Changing a nanobody against a Kingella DUF695 protein

Our target is a DUF695 domain-containing protein from Kingella: MRQKYPFFYLSTQTRDIRISVEPDRSPLDYFALEDIVARLYENGEDFVVLGYIPSAKYAQNHHYIQTTLEDDGNPQSRYLLETRIWEQNGDFKHYRTFAEFRPLMAEFKRFAELKTPTDLTQWEDVTAEFAD

Our starting nanobody, numbered sequentially along the chain, is: DVQLQESGGGSVQAGGSLTLSCTASGLVYGFLFMGWYRQAPGKERELIATIIGQTISVYKDSVQGRFIITRDNTGDNTKSTVTLQMNRLKPEDTAVYYCNTYVARKHSETWGQGTRVTVSS

Computed backbone of the complex, before any changes:
């Protein structure tokens, strides 16, 4: 019963999906990911988290990206987008921004390709809000 | 506020089994991570097992295949119980085991008081 690494996980209020990364790649079906995020409104889900776990050592200290329904009263801003980024020194940074659906999905795609977000200088650094 | 209630633990001979339980209450949206750390005397606290969401379990290599973490799937997002079944225990598993829960949307992390496990040779 040995866990296979690395893997992505997708977690919502009601669903968990473990996605093993094969050595020769294609880790995610982007159409399925888009469908899950798009249905967030229809299903009353509170969040979607996409995380990457390269080994058991990093289970708590791993990169992830997440989105939630925005409750800011602005009908043009639909999604709150957050990411936690592991730094080489073992510390984390946590960033937050607002996004429309297409830019949001572009950032999820970048994460699935193990790329950094498009332009973190436009995101709010909210690291201080976390206890750990 | 999230509150944790731990149970289980105690002393056992090498090769034996123990079950730890942790019930989190006060959750509004449910948890993102829930699991156990342990700390042996003179060592740093280490993560040994976590459930992400409802069903995705992750284990430290040294306990993989011996420990089983499960979550109660009642569908109640205000209370959750996670169980750690520890099999084929070894003296090196002797430690204080801490339940931990993290609710990402609330930026909330809660620790249990710790449960002592002693494995004699």
């Amino acid at each position: 019963m040995r866990q296979k690494y690395p893997f992505f996980y997708l977690s919502t209020q009601t669903r968990d999906i473990r996605i093993s990364v094969e050595p020769d790649r294609s880790p995610l079906d982007y159409f399925a990911l888009e469908d899950i995020v798009a249905r967030l409104y229809e299903n009353g889900e509170d969040f979607v988290v996409l995380g990457y776990i390269p080994s058991a050592k990093y289970a708590q200290n791993h990169h992830y990206i997440q989105t939630t329904l925005e409750d800011d009263g602005n009908p043009q801003s639909r999604y709150l987008l957050e990411t936690r980024i592991w730094e080489q020194n073992g510390d984390f940074k946590h960033y937050r921004t607002f996004a429309e659906f297409r830019p949001l999905m572009a950032e999820f795609k970048r994460f699935a390709e193990l790329k950094t977000p498009t332009d973190l200088t436009q995101w709010e650094d909210v690291t201080a809000e976390f206890a750990d | 506020d999230v509150q944790l209630q731990e149970s289980g633990g105690g002393s056992v001979q090498a090769g034996g089994s123990l079950t730890l339980s942790c019930t989190a209450s006060g959750l509004v949206y449910g948890f993102l991570f829930m699991g156990w750390y342990r700390q042996a005397p003179g060592k740093e606290r280490e993560l040994i097992a976590t459930i992400i969401g409802q069903t995705i379990s992750v284990y430290k290599d040294s306990v993989q295949g011996r420990f089983i973490i499960t979550r109660d799937n009642t569908g109640d997002n205000t209370k959750s119980t996670v169980t750690l079944q520890m099999n084929r225990l070894k003296p090196e598993d002797t430690a204080v085991y801490y339940c931990n829960t993290y609710v990402a949307r609330k930026h909330s992390e809660t620790w249990g008081q710790g449960t002592r496990v002693t494995v004699s040779s």

Every structure and outcome here is computed, and none has been tested experimentally.

We begin with lysine in place of the nanobody's Thr55 and tryptophan in place of Val58, both in CDR2. The threonine hydrogen-bonds to target Asp16, and the valine rests against target Tyr5 and Ala59. Given these changes, the model expects greatly diminished binding. No reliable complex emerges, and we cannot separate their effects.

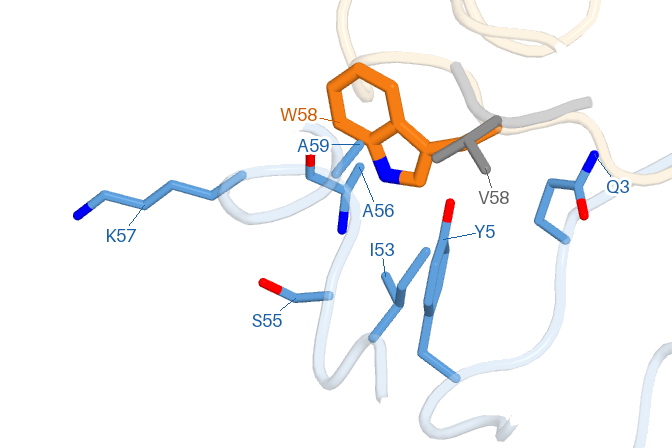
Tryptophan in place of Val58, overlaid on the parent pose near target Tyr5 and Ala59, with the old side chain gray, the new orange and the target blue. Throughout, dashed lines are the polar contacts of just the one model drawn; only those that persist from model to model count as bonds in the text.

Next come tyrosine in place of Phe33, which meets target His62 from CDR1, and aspartate in place of Gly53, which grazes target Ser11 and Asp16. What this does to predicted binding is reduce it sharply. The pose is uncertain, though an acid beside target Asp16 could be repelled.

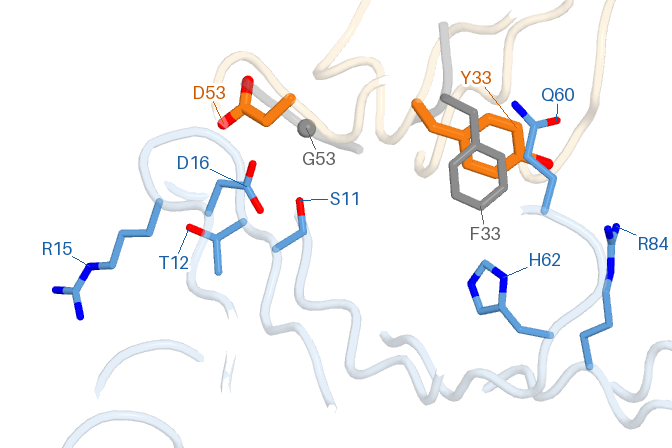
Tyrosine and aspartate in place of Phe33 and Gly53, with target Asp16 and His62.

Now we put asparagine in place of that same Phe33, and lysine in place of Gln54, whose backbone bonds to target Asp16. The pair is a predicted loss for binding. There is no dependable structure to tell us why.

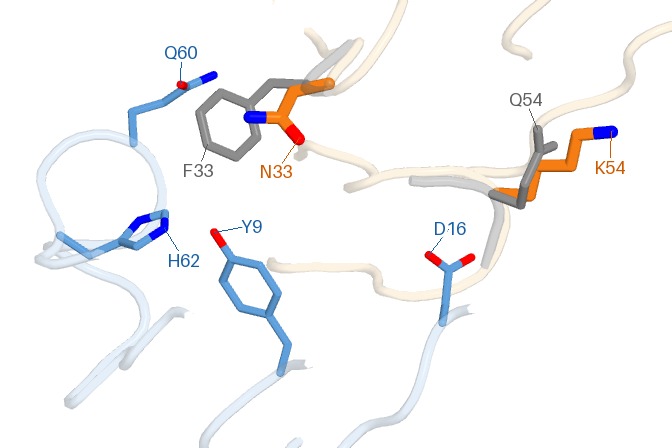
Asparagine and lysine in place of Phe33 and Gln54, overlaid on the parent pose near target Asp16 and His62.

Here we examine lysine in place of Thr55 alone, where both backbone and side chain bond to target Asp16. Modeled binding is greatly diminished. The nanobody cannot be placed reliably, so this change suffices to do harm. Despite lysine's complementary charge, the aspartate probably favors a short, well-positioned hydroxyl.

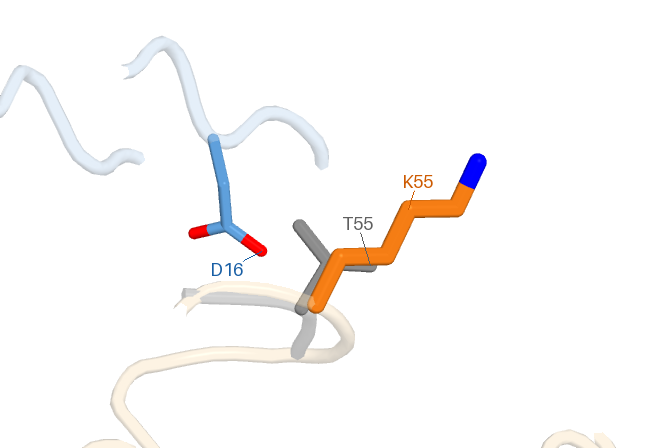
Lysine in place of Thr55, overlaid on the parent pose beside target Asp16.

Take lysine in place of Tyr59, which skims target Gln3, Tyr5 and Ala56, and leucine in place of CDR3's Tyr102, which hydrogen-bonds to target Arg84 and leans on Phe130. The binder ends up with far worse predicted binding. Its placement is unresolved, but leucine's inability to keep that hydrogen bond may contribute.

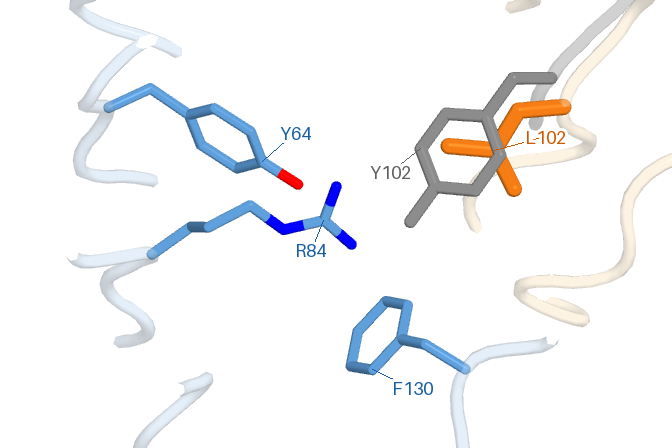
Leucine in place of Tyr102, overlaid on the parent pose near target Arg84 and Phe130.

Still working from the starting sequence, we try serine in place of Tyr29, a CDR1 residue lying against target Asp46. The prediction is better binding, and this becomes the parent sequence. Serine hydrogen-bonds to that aspartate, which may prefer a small donor to an aromatic ring. Elsewhere, the nanobody's Ser57 backbone bonds to target Arg18, and its Asp61 forms a salt bridge with target Arg2.

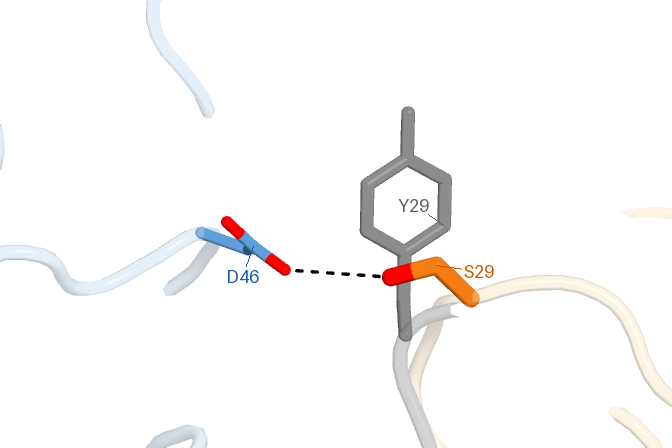
Serine in place of Tyr29, beside target Asp46.

The next step puts isoleucine in place of Phe33, now against target His62 and Tyr64, and proline in place of Ala104, which only brushes target Tyr64 and Gln66. Given both, the model expects greatly improved binding, and we carry them forward. Ile33 contacts target Gln60 through packing and a backbone hydrogen bond, while Pro104 sits against target Tyr64. The nanobody's Tyr37 and Thr50 also close around that glutamine, and Tyr37 bonds to target Asn61, although Ser29 loses its bond. The smaller isoleucine may make room while proline steadies CDR3, but neither earns the credit alone.

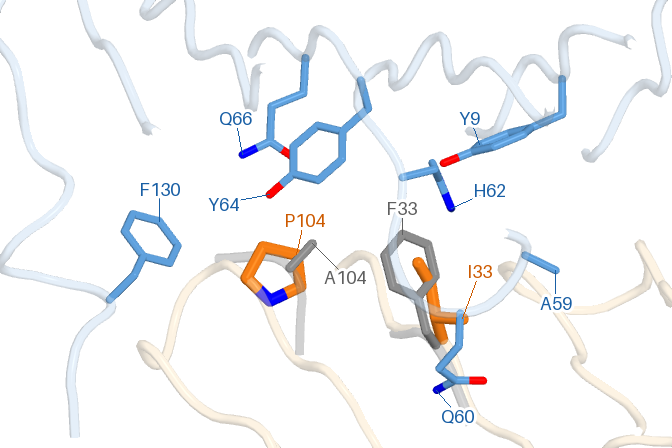
Isoleucine and proline in place of Phe33 and Ala104, with target Gln60, His62 and Tyr64.

Consider glutamate in place of Tyr102, which now bonds to target Tyr64 and lies against it and Arg84, with methionine in place of Arg105, which has no lasting partner. What this does to computed binding is improve it, so both join the parent sequence. Glu102 keeps the hydrogen bond, forms a salt bridge with target Arg84 and touches Phe130. Met105 settles against target Phe47 and Gln66, and the nanobody's His107 reaches target Val126. Charge pairing and added nonpolar contact could both help.

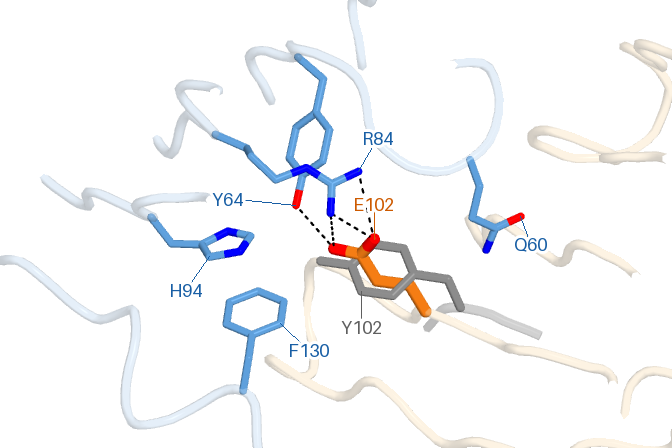
Glutamate in place of Tyr102, with target Tyr64, Arg84 and Phe130.

We turn to glutamine in place of Ser57, whose backbone bonds to target Gln3. This is a large predicted loss. That bond survives, but the nanobody shifts, and its Ile33 loses target Gln60 and His62. Perhaps the longer side chain fits only by displacing the binder.

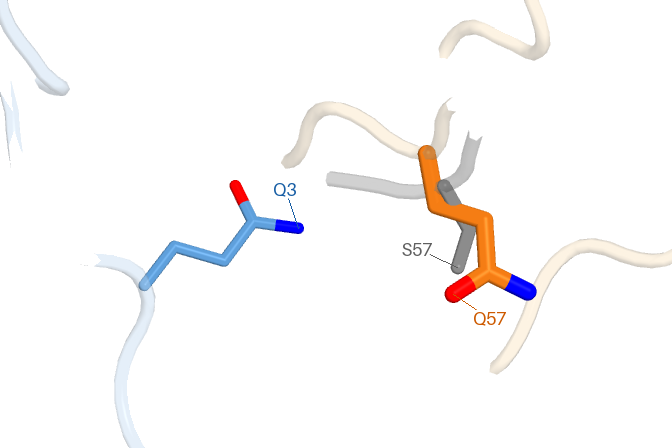
Glutamine in place of Ser57, beside target Gln3.

Here we examine leucine in place of Phe31, which nestles among target Tyr9, Ser11, Phe47 and Val49, and glutamate in place of Met105, against target Phe47 and Gln66. Expected binding is much diminished. Leucine keeps the same partners, but glutamate makes only glancing contact. The nanobody's Ile33 and Ile52 lose target His62 and its Gly35 loses target Gln60, though its Leu47 gains target Ala59. A charge beside an aromatic patch is a plausible, unisolated cause.

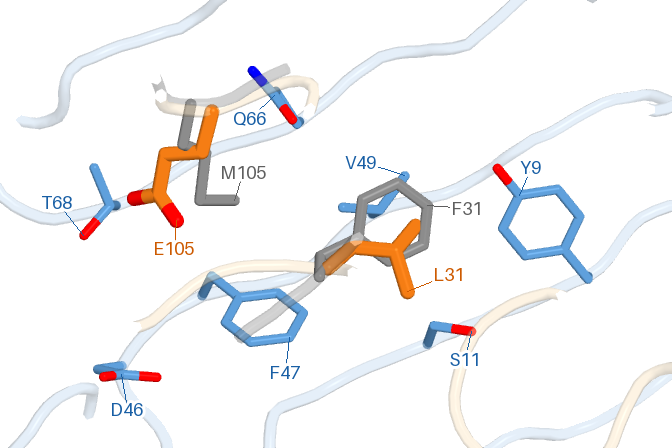
Leucine and glutamate in place of Phe31 and Met105, with target Tyr9, Phe47 and Gln66.

What about tyrosine in place of Phe31, in that same patch? The binder is predicted to bind about as well as before, and the parent sequence stays. Tyrosine trades packing against target Tyr9 for a hydrogen bond to it and keeps the other neighbors, apparently an even exchange.

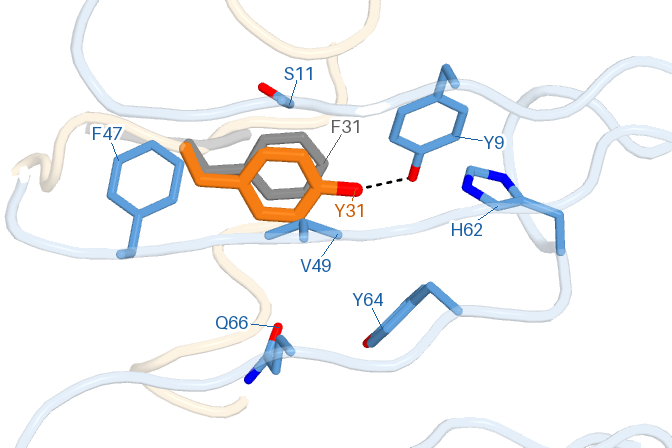
Tyrosine in place of Phe31, among target Tyr9, Ser11, Phe47 and Val49.

Next is tyrosine in place of Asn100, which holds target Gln60 through backbone and side-chain hydrogen bonds. The prediction is worse binding. Tyrosine finds no stable partner, and the nanobody's Ile33 loses target Gln60 and His62. The ring is probably too bulky to stand in for a compact amide.

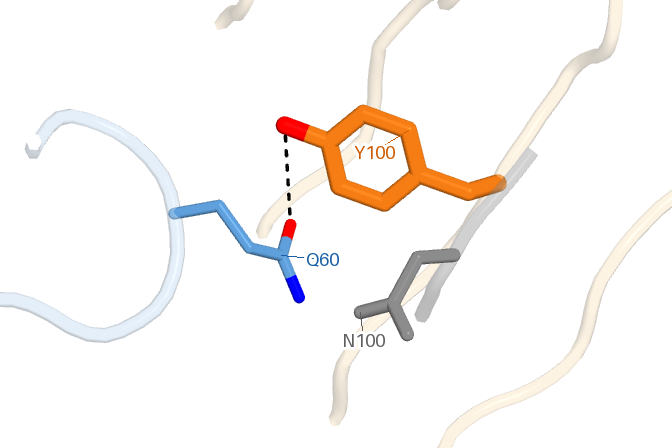
Tyrosine in place of Asn100, beside target Gln60.

Now take leucine in place of Ile33, which contacts target Gln60, His62 and Tyr64, and lysine in place of Ile56, which covers target Phe7, Tyr9 and Asp16. Given this pair, the model expects far weaker binding. No trustworthy pose results. Burying a charge against aromatic rings may be costly, though leucine's different branching could also matter.

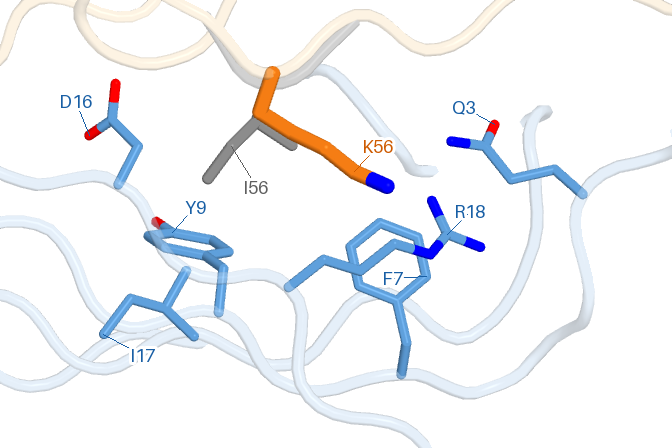
Lysine in place of Ile56, overlaid on the parent pose near target Phe7, Tyr9 and Asp16.

Another step puts leucine in place of both Gly35 and His107. The glycine backbone bonds to target Gln60, while the histidine bonds to target Glu82 and Glu129 and touches Val126 and Phe130. What this does to modeled binding is reduce it severely. The arrangement is uncertain, so crowding near the glutamine and lost bonds to the acids remain guesses.

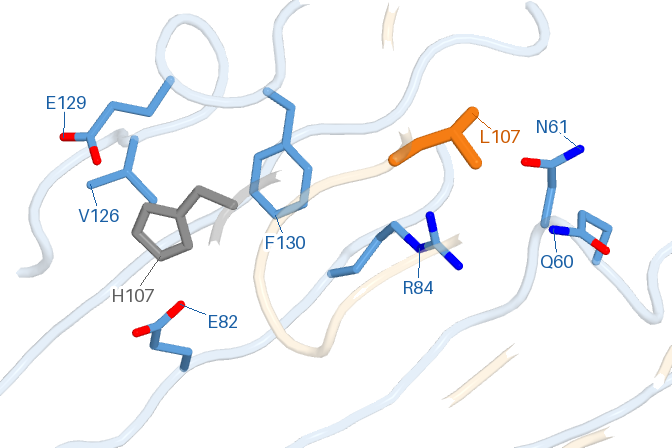
Leucine in place of His107, overlaid on the parent pose near target Glu82 and Glu129.

Consider isoleucine in place of Phe31 and arginine in place of Met105, two residues that share target Phe47. Together they are a large predicted loss, with no convincing complex. Removing the ring and restoring a charge may both weaken packing on this largely nonpolar patch.

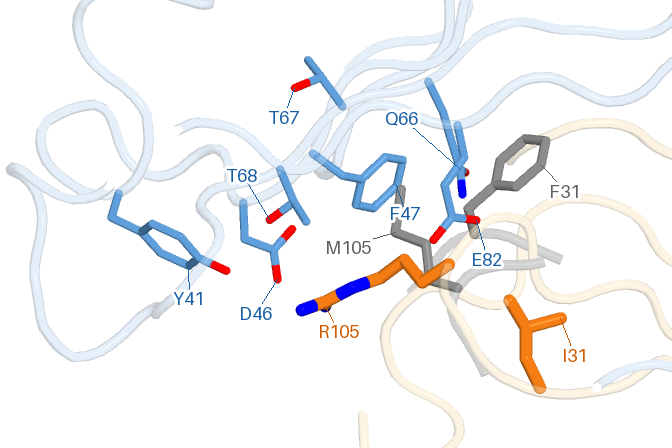
Arginine and isoleucine in place of Met105 and Phe31, with target Phe47 and Gln66.

Our best design carries Ser29, Ile33, Glu102, Pro104 and Met105. Its interface is confidently modeled, and it is predicted to bind far better than the start: DVQLQESGGGSVQAGGSLTLSCTASGLVSGFLIMGWYRQAPGKERELIATIIGQTISVYKDSVQGRFIITRDNTGDNTKSTVTLQMNRLKPEDTAVYYCNTEVPMKHSETWGQGTRVTVSS

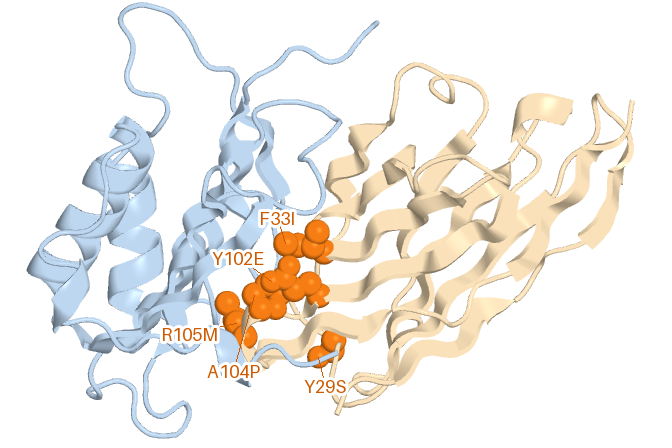
The final complex, with the target pale blue, the nanobody pale orange and the changed side chains as orange spheres.

So what does this target want? The predictions favor a snug fit around its Gln60, supplied by the nanobody's Ile33, Gly35, Tyr37 and the amide of Asn100. They favor a short hydroxyl at binder position 55 for target Asp16, and nonpolar side chains at 52, 56 and 58 for the target's nearby aromatics. Either phenylalanine or tyrosine serves at 31, and serine is preferred to tyrosine at 29, although its bond does not persist. In CDR3, they favor an acid at 102 facing target Arg84, proline at 104, methionine at 105 and histidine at 107, though these were only varied alongside other changes.

The predictions argue directly against lysine at binder position 55, glutamine at 57 and tyrosine at 100. More tentatively, from paired changes, they discourage replacing the glycines at 35 and 53 or putting charges at 56 and 105.